# Substitutions in a minibinder against a DUF3168 protein

The target was a DUF3168 domain-containing protein from Betaproteobacteria, and the sequence used may represent a single domain. Its binding site consisted mainly of one face of a helix near the amino terminus and the loop that followed.

Target sequence: MAASVFELIMARVHAVLLAGSTAAGTHVFRGRDDAFGDDELDAINVRRADSGGDVLTSNGERHQLAFTLTCMAAGDDWETAVDALHMQAHALLLADAVIAAKGKGLRLLSTDLQNDSADRVRGRLTARYQIQILVRPGDFSVAT

Starting minibinder, 69 residues: SILEEQLAEGPQDWAAAWLFLDEAEAEGIPPSSLSPRVAEQLRALVRSPDRREGRKQVKRRAREYLRAS

A model of the two together, with the target as the first chain:
Amino acid sequence: MAASVFELIMARVHAVLLAGSTAAGTHVFRGRDDAFGDDELDAINVRRADSGGDVLTSNGERHQLAFTLTCMAAGDDWETAVDALHMQAHALLLADAVIAAKGKGLRLLSTDLQNDSADRVRGRLTARYQIQILVRPGDFSVAT
Amino acid sequence: SILEEQLAEGPQDWAAAWLFLDEAEAEGIPPSSLSPRVAEQLRALVRSPDRREGRKQVKRRAREYLRAS
């Protein structure tokens, strides 16, 4: 059963960050809904967001794939830690040739900082990305 | 598969190896069914001296997969 090009790119984003060298180490997750324990931090959670906007051409359809990276850390220095973690993740995604070949203009759209809990000193940086994908009309499984 | 072609044809790619191992586990692909080029790419990763934690995990998983014949 073939995965859509959207899922292929999401899987690649997760694998690139996992196989890379970041402060999260092996704590790189895909779509994790459960709470994170202190022993799992630093961590990155990768989640697909809604795709949007179609542009049809004689050569194919253009789609926008949106996704988030949620970078998480604990400690009094969590703001500095999540900023550094995000910079590491960002560099890995920009350097990846497979992502670059499949999409046009990987763009960081926004970041959001949030203190998670009054009981623990921890927080997160959520980075929202967008990438443009060209696929054949009606066939989301064809692109690489 | 696309991942097998990518591993056989492209440069050494740790992320592609990780994704292939996901596919192989999910689909029950035996190591004996791999083309020689794909099998050699996985063995080359296993032998790599790279010590990055994520890459050590890829190596461990590939090693276990190759032994499962």

All structures and binding effects described here were computed predictions, not experimental measurements.

In the starting model, binder helix 2 laid Ala15, Trp18 and Leu19 against the target helix, between Ala11 and Leu18, while binder Asp13 formed a salt bridge with target Arg12. Binder Arg52, Arg55 and Gln57, in and just before helix 4, met target Ser21, Ala19 and Thr26, respectively. Each trial modified the best design so far, called the parent sequence, and was judged against it.

## The margins of the interface

Trial 1 made the substitution I2Y, which was predicted to be roughly neutral for affinity. In binder helix 1, Ile2 had made no consistent contact, and the tyrosine only grazed target Val98. Binder Leu19 meanwhile lost its packing against target Arg12. The parent sequence was kept.

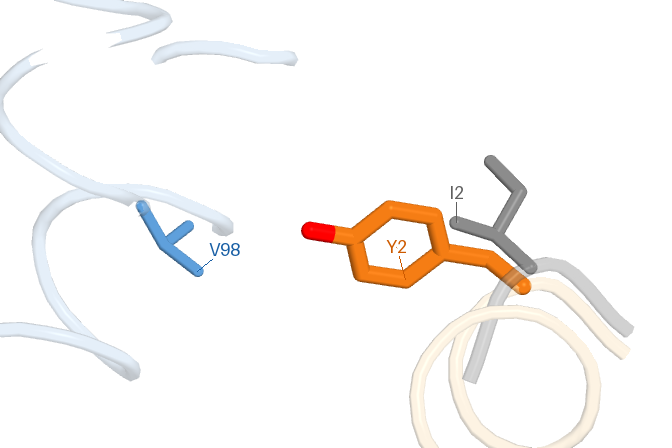
I2Y near target Val98, with the old side chain in gray, the new one in orange and the target in blue. Throughout, dashed lines are the polar contacts of just the one model drawn; a bond that most other predictions lack is treated as absent in the text.

Trial 2 evaluated I2Y/W14F, which hurt predicted binding and was discarded. Trp14, in binder helix 2, had only brushed target Ala19, and Ile2 had no regular partner, yet the variant could not be placed reliably on the target. Such sparse contacts did not explain the loss.

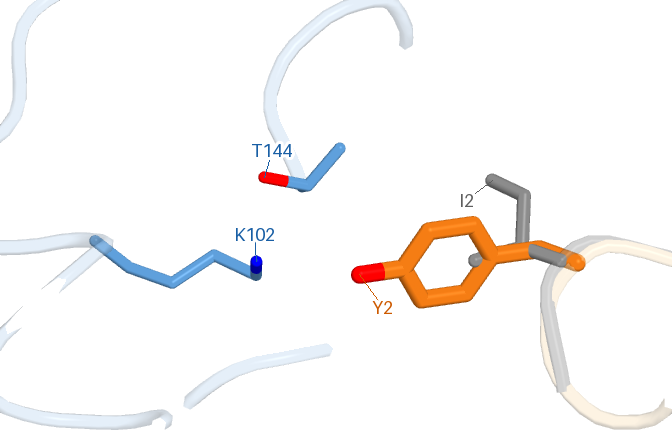
I2Y with target Lys102 and Thr144, the variant overlaid on the parent pose.

In trial 3, A16L/V58I was predicted to strengthen binding greatly. Leu16 in binder helix 2 merely skimmed target Arg12, as the alanine had. In helix 4, Ile58 packed against target Ala19, which valine had hardly reached, and binder Glu53 gained a backbone hydrogen bond to target Ser21. Isoleucine's extra carbon plausibly closed a small hydrophobic gap, although neither substitution was tested alone. Both entered the parent sequence.

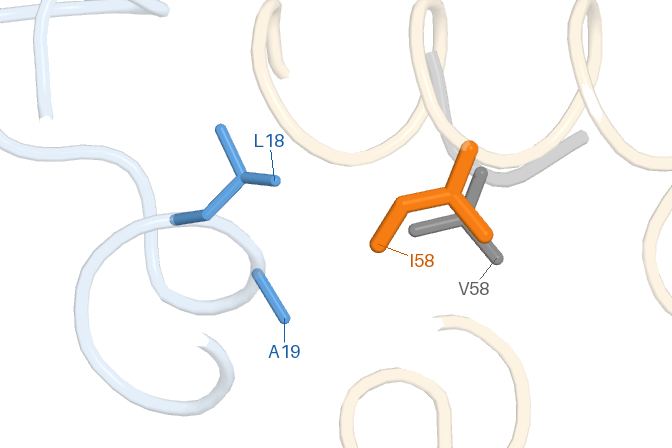
V58I beside target Leu18 and Ala19.

In trial 4, the modelled V38A variant bound more favorably than the parent sequence and replaced it. Position 38, in binder helix 3, made no lasting target contact with either side chain, and the backbone hydrogen bond from binder Glu53 to target Ser21 disappeared. The contacts did not account for the gain, which may have arisen within the binder's own fold.

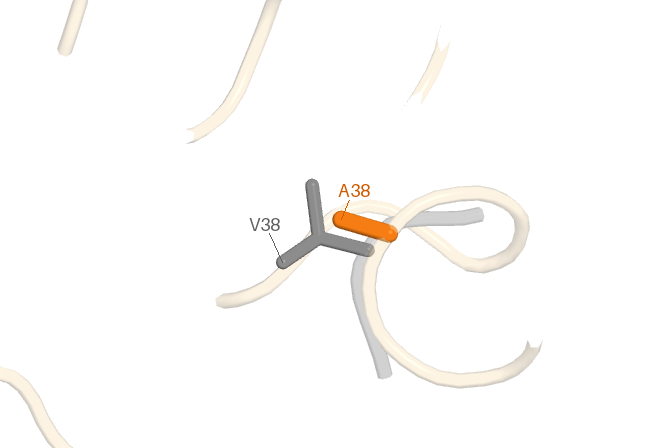
V38A, with no target residue near enough to be drawn.

## Helix 4 and the target loop

With E53W in trial 5, the binder was expected to hold the target far less avidly. Glu53, in binder helix 4, had rested against target Gly25, whereas the variant had no dependable binding position. Packing against glycine means lying close to the backbone, so there may have been too little room for an indole ring. Glutamate was retained.

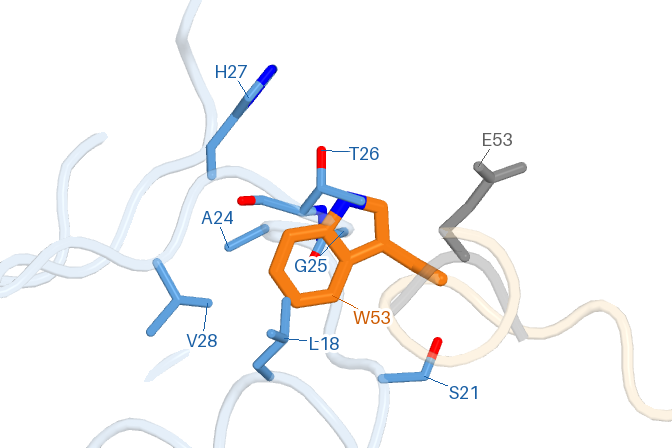
E53W overlaid on the parent pose, near target Ser21, Gly25 and Thr26.

Following E53Y/R55M in trial 6, the complex was predicted to be much less stable, and the pair was rejected. Binder Arg55 had packed against target Ala19 and hydrogen-bonded to its backbone. Methionine offered a long side chain without a hydrogen-bond donor, while tyrosine again put a ring at the position facing target Gly25. Either could have contributed, and the new contacts were uncertain.

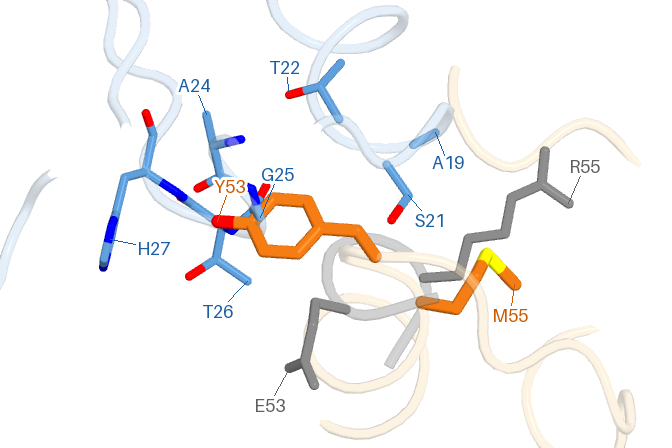
E53Y/R55M overlaid on the parent pose, near target Ala19, Ser21 and Gly25.

## Along the target helix

Trial 7 introduced A15K/Q57L, computed to be a strongly affinity-reducing change. Binder Ala15 had nestled among target Arg12, Ala15 and Val16, and binder Gln57 had lain against target Thr26. No convincing complex emerged. Lysine probably brought excess bulk and a like charge near the arginine, although replacing a polar neighbor of the threonine may also have mattered. Neither substitution was kept.

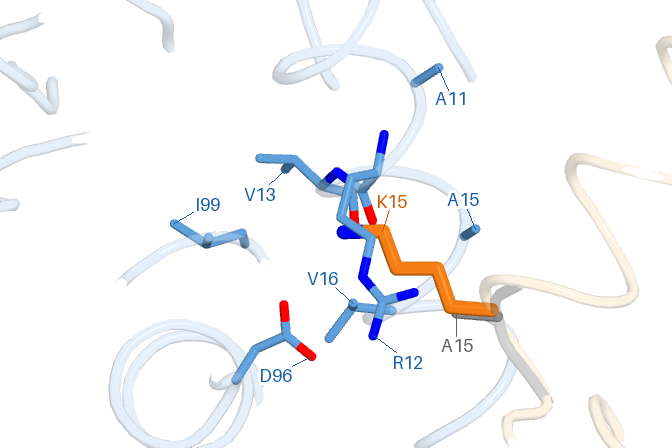
A15K overlaid on the parent pose, among target Arg12, Ala15 and Val16.

Trial 8 tested L16Q/R55S, which severely hurt predicted binding and was dropped. Glutamine made the binder's marginal contact with target Arg12 polar. Serine can donate a hydrogen bond, but was probably too short to reach the backbone of target Ala19 as arginine had. The variant's placement was too uncertain to confirm this.

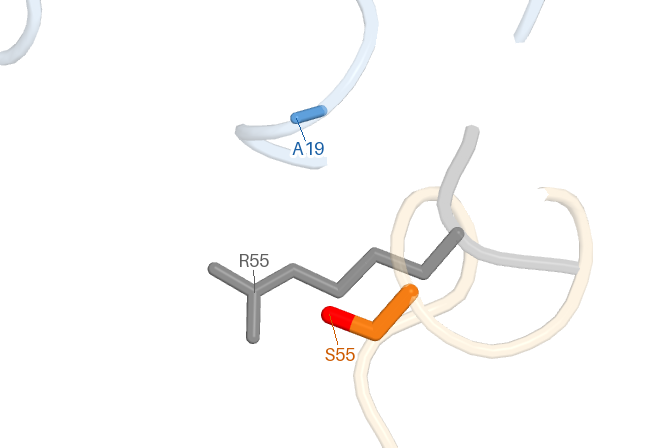
R55S beside target Ala19.

In trial 9, D13Y/A15I was predicted to weaken binding sharply. Tyrosine removed the negative charge that had paired the binder loop with target Arg12, and isoleucine put a branched side chain where a methyl group had fitted against the target helix. Lost attraction, crowding or both could explain why no clear pose was found. The parent sequence stood.

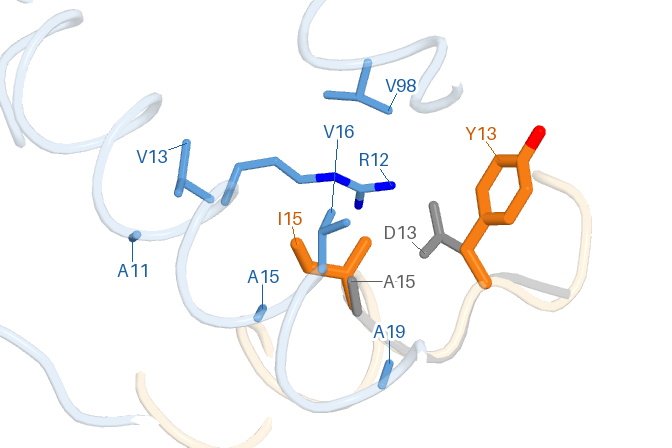
D13Y/A15I overlaid on the parent pose, facing target Arg12, Ala15 and Val16.

In trial 10, the Q6E/W14F variant bound more favorably than the parent sequence in the computed complex. Position 6, in binder helix 1, had no persistent target contact before or after, and Phe14 touched target Ala19 as lightly as tryptophan had. Binder Ile58, however, gained packing against target Leu18. The smaller ring or the added charge may have let the helices settle differently, and both substitutions were carried forward. Since W14F had also been in the rejected pair of trial 2, its sequence context appeared to matter.

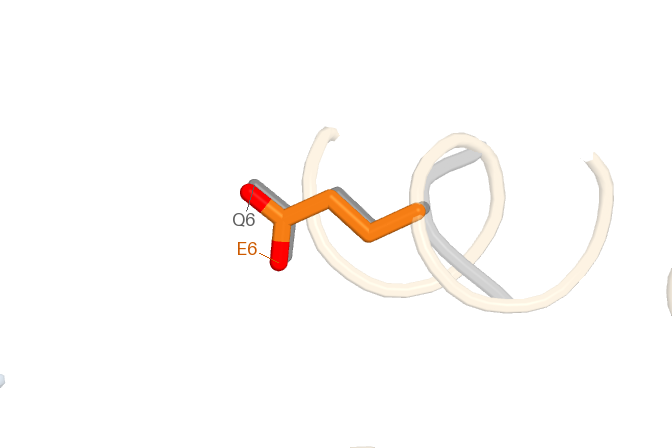
Q6E, with no target residue within drawing distance.

With A15K/R55V in trial 11, the binder was expected to bind much less avidly, so the pair was set aside. In this parent, binder Ala15 packed against target Ala15 and Val16, and Arg55 still held the backbone of target Ala19. The variant's position was unresolved, but lysine may have crowded the first contact, and valine's side chain could not supply the hydrogen bond at the second.

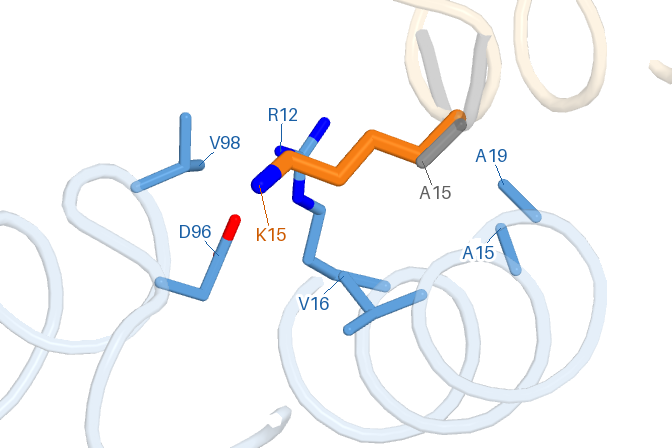
A15K overlaid on the parent pose, near target Arg12, Ala15, Val16 and Ala19.

## The junction of target helix and loop

Following R52F/R55I in trial 12, the modelled complex was far less stable. Phe52, in the binder loop, preserved the packing against target Ser21 and extended it to Gly20. Binder Ile55, in contrast, only grazed target Leu18 and Ala19, without arginine's hydrogen bond or close packing. The added aromatic contact apparently could not offset these losses, although removing two positive charges may also have counted. Both arginines stayed.

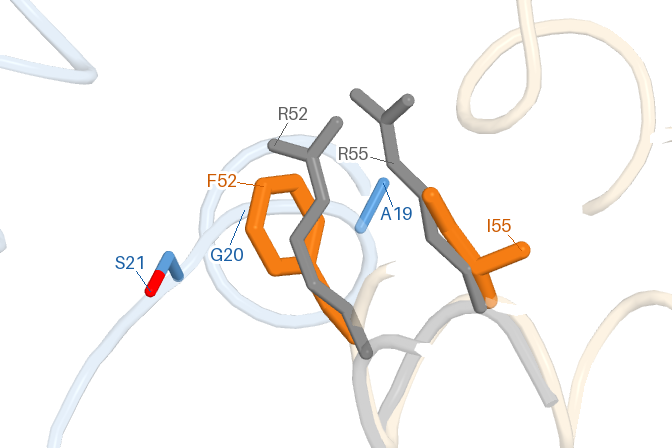
R52F/R55I beside target Ala19, Gly20 and Ser21.

## The hydrophobic face of helix 2

Trial 13 combined F14L/L19A, a change predicted to reduce affinity greatly. Binder Leu19 had covered target Ala11, Arg12 and Ala15, a patch that alanine was probably too small to span. Position 14 simultaneously lost its ring near target Ala19. The variant gave no trustworthy pose and was not adopted.

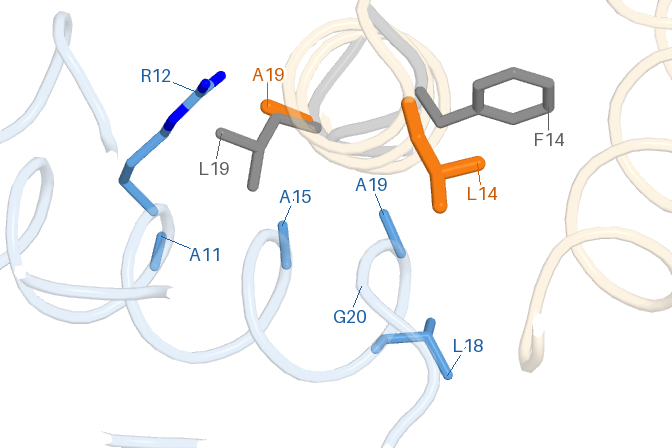
F14L/L19A overlaid on the parent pose, along target Ala11, Arg12, Ala15 and Ala19.

Trial 14 examined L19K/R52L, which badly hurt computed binding and was discarded. Lysine placed a positive charge at a hydrophobic binder position facing target Arg12, while leucine replaced the arginine that had leaned on target Ser21. Burying a charge beside a like charge was a plausible cost, but the pairing of substitutions and an ill-defined pose left the cause open.

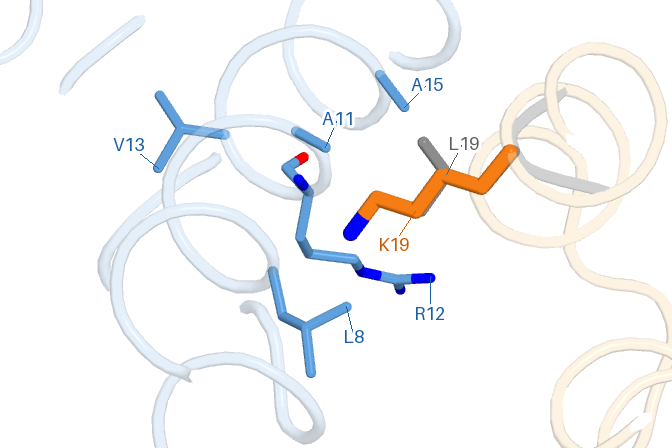
L19K overlaid on the parent pose, near target Leu8, Ala11, Arg12 and Ala15.

In trial 15, W18L/R55V was predicted to weaken binding greatly. Binder Trp18 had spread its broad ring over target Ala15 and Leu18. Leucine offered less surface, and valine again removed the donor to the backbone of target Ala19. Both parts of the interface may have suffered, though the new contacts could not be established. The parent sequence was unchanged.

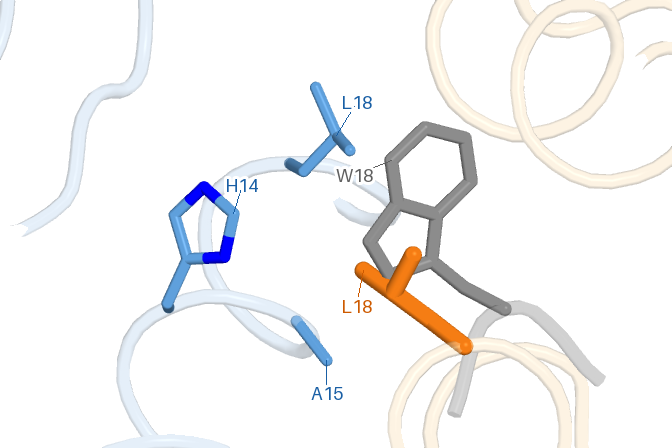
W18L beside target His14, Ala15 and Leu18.

In trial 16, the F14L variant was modelled as binding far less favorably than the parent sequence and was rejected. Binder Phe14 had made only glancing contact with target Ala19, yet this substitution alone left no reliable pose. Direct contact did not explain so large an effect. An aromatic ring here, whether tryptophan or phenylalanine, may have supported the binder's own packing.

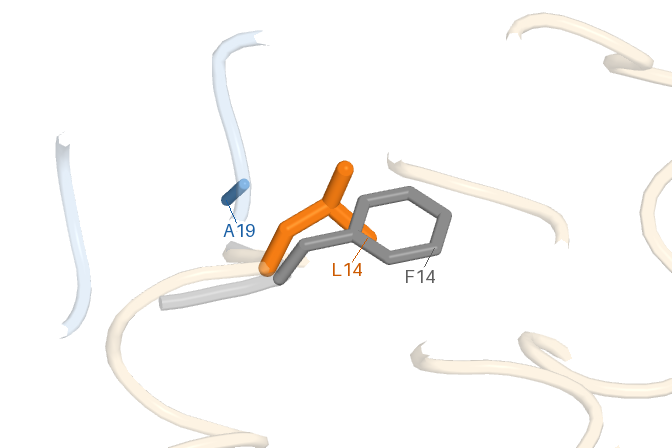
F14L beside target Ala19.

## The two ends of the site

With D13W/G54F in trial 17, the binder was expected to engage the target far less avidly. The substitutions removed the charge that paired with target Arg12 and added a ring at binder Gly54, which had formed a backbone hydrogen bond with target Ser21. Glycine's lack of a side chain may have permitted that close approach. The variant could not be positioned with confidence and was dropped.

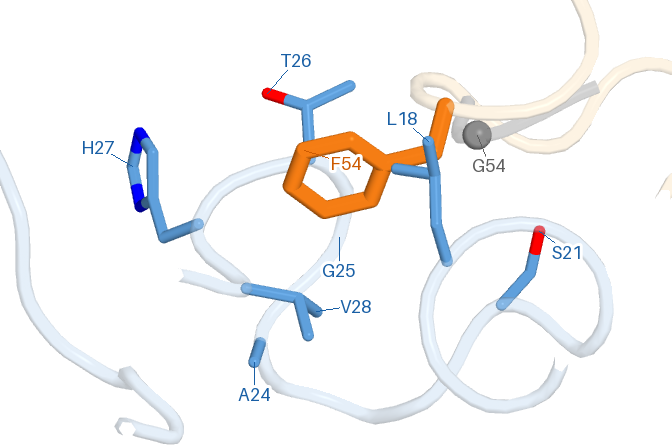
G54F overlaid on the parent pose, near target Leu18, Ser21, Gly25 and Thr26.

Following E53Q/R55W in trial 18, the computed complex was much less stable, and its geometry was uncertain. Glutamine kept the size of the binder residue facing target Gly25 but removed its charge. Tryptophan retained a hydrogen-bond donor, though on a rigid ring perhaps unable to reach target Ala19 as flexible arginine had. Neither was carried forward.

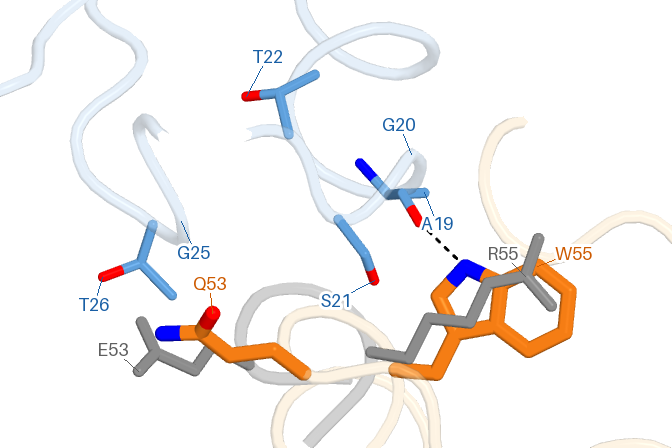
E53Q/R55W beside target Ala19, Ser21 and Gly25.

Trial 19 introduced I2Y/L19I, predicted to be an affinity-enhancing change, and both substitutions were kept. Binder Tyr2 packed against target Leu8, where isoleucine had lacked a steady partner, and Ile19 preserved leucine's contacts with target Ala11, Arg12 and Ala15. The extended hydrophobic contact was a plausible source of the gain. However, I2Y had been about neutral in trial 1 and part of an unfavorable pair in trial 2, so L19I or the intervening substitutions may have been needed.

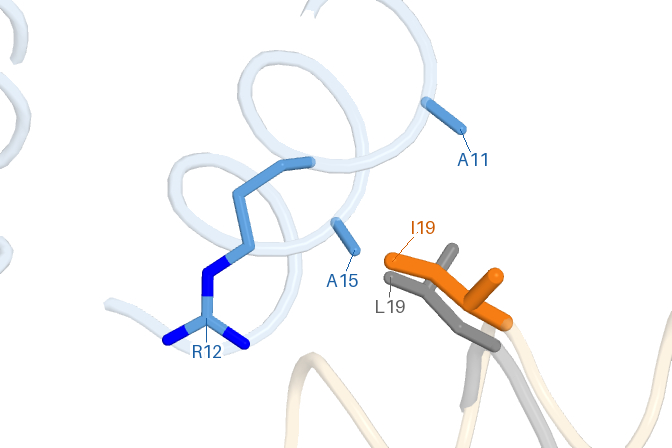
L19I against target Ala11, Arg12 and Ala15.

## The whole interface

The best design came from trial 19 and carried I2Y/Q6E/W14F/A16L/L19I/V38A/V58I. It was predicted to bind far better than the starting design, with a confidently modelled interface.

Final sequence: SYLEEELAEGPQDFALAWIFLDEAEAEGIPPSSLSPRAAEQLRALVRSPDRREGRKQIKRRAREYLRAS

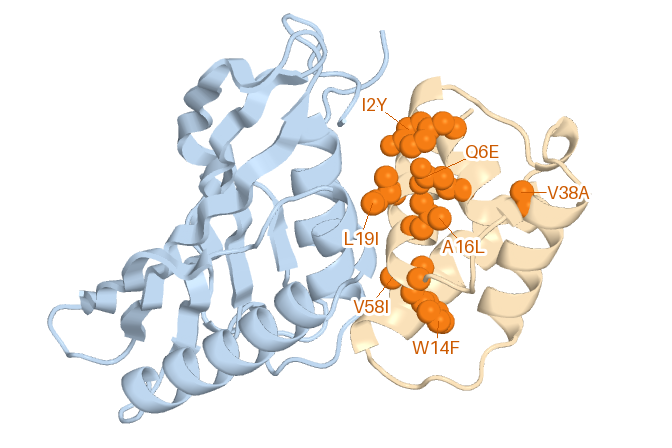
The final complex, with the target in pale blue, the binder in pale orange and side chains differing from the start as orange spheres.

Along the target helix, the predictions favored a closely fitted hydrophobic surface on the binder: a small Ala15, a broad Trp18, and leucine or isoleucine at position 19, with acidic Asp13 pairing with target Arg12. Binder Ile58 extended this surface over target Leu18 and Ala19, and Tyr2 reached target Leu8, although neither gain was isolated. Single substitutions favored phenylalanine over leucine at binder position 14 and alanine over valine at position 38, despite little or no target contact.

At the target loop, the predictions favored retaining binder Arg52, Glu53, Gly54 and Gln57, together with Arg55 as a long, flexible donor to the backbone of target Ala19. Every variant lacking Arg55 fared far worse, though each carried a second substitution. With the same caution for other paired substitutions, the changes to avoid in the binder were bulk at positions 15, 53 and 54, positive charge at 15 or 19, loss of the acid at 13, and smaller side chains at 18 and 19.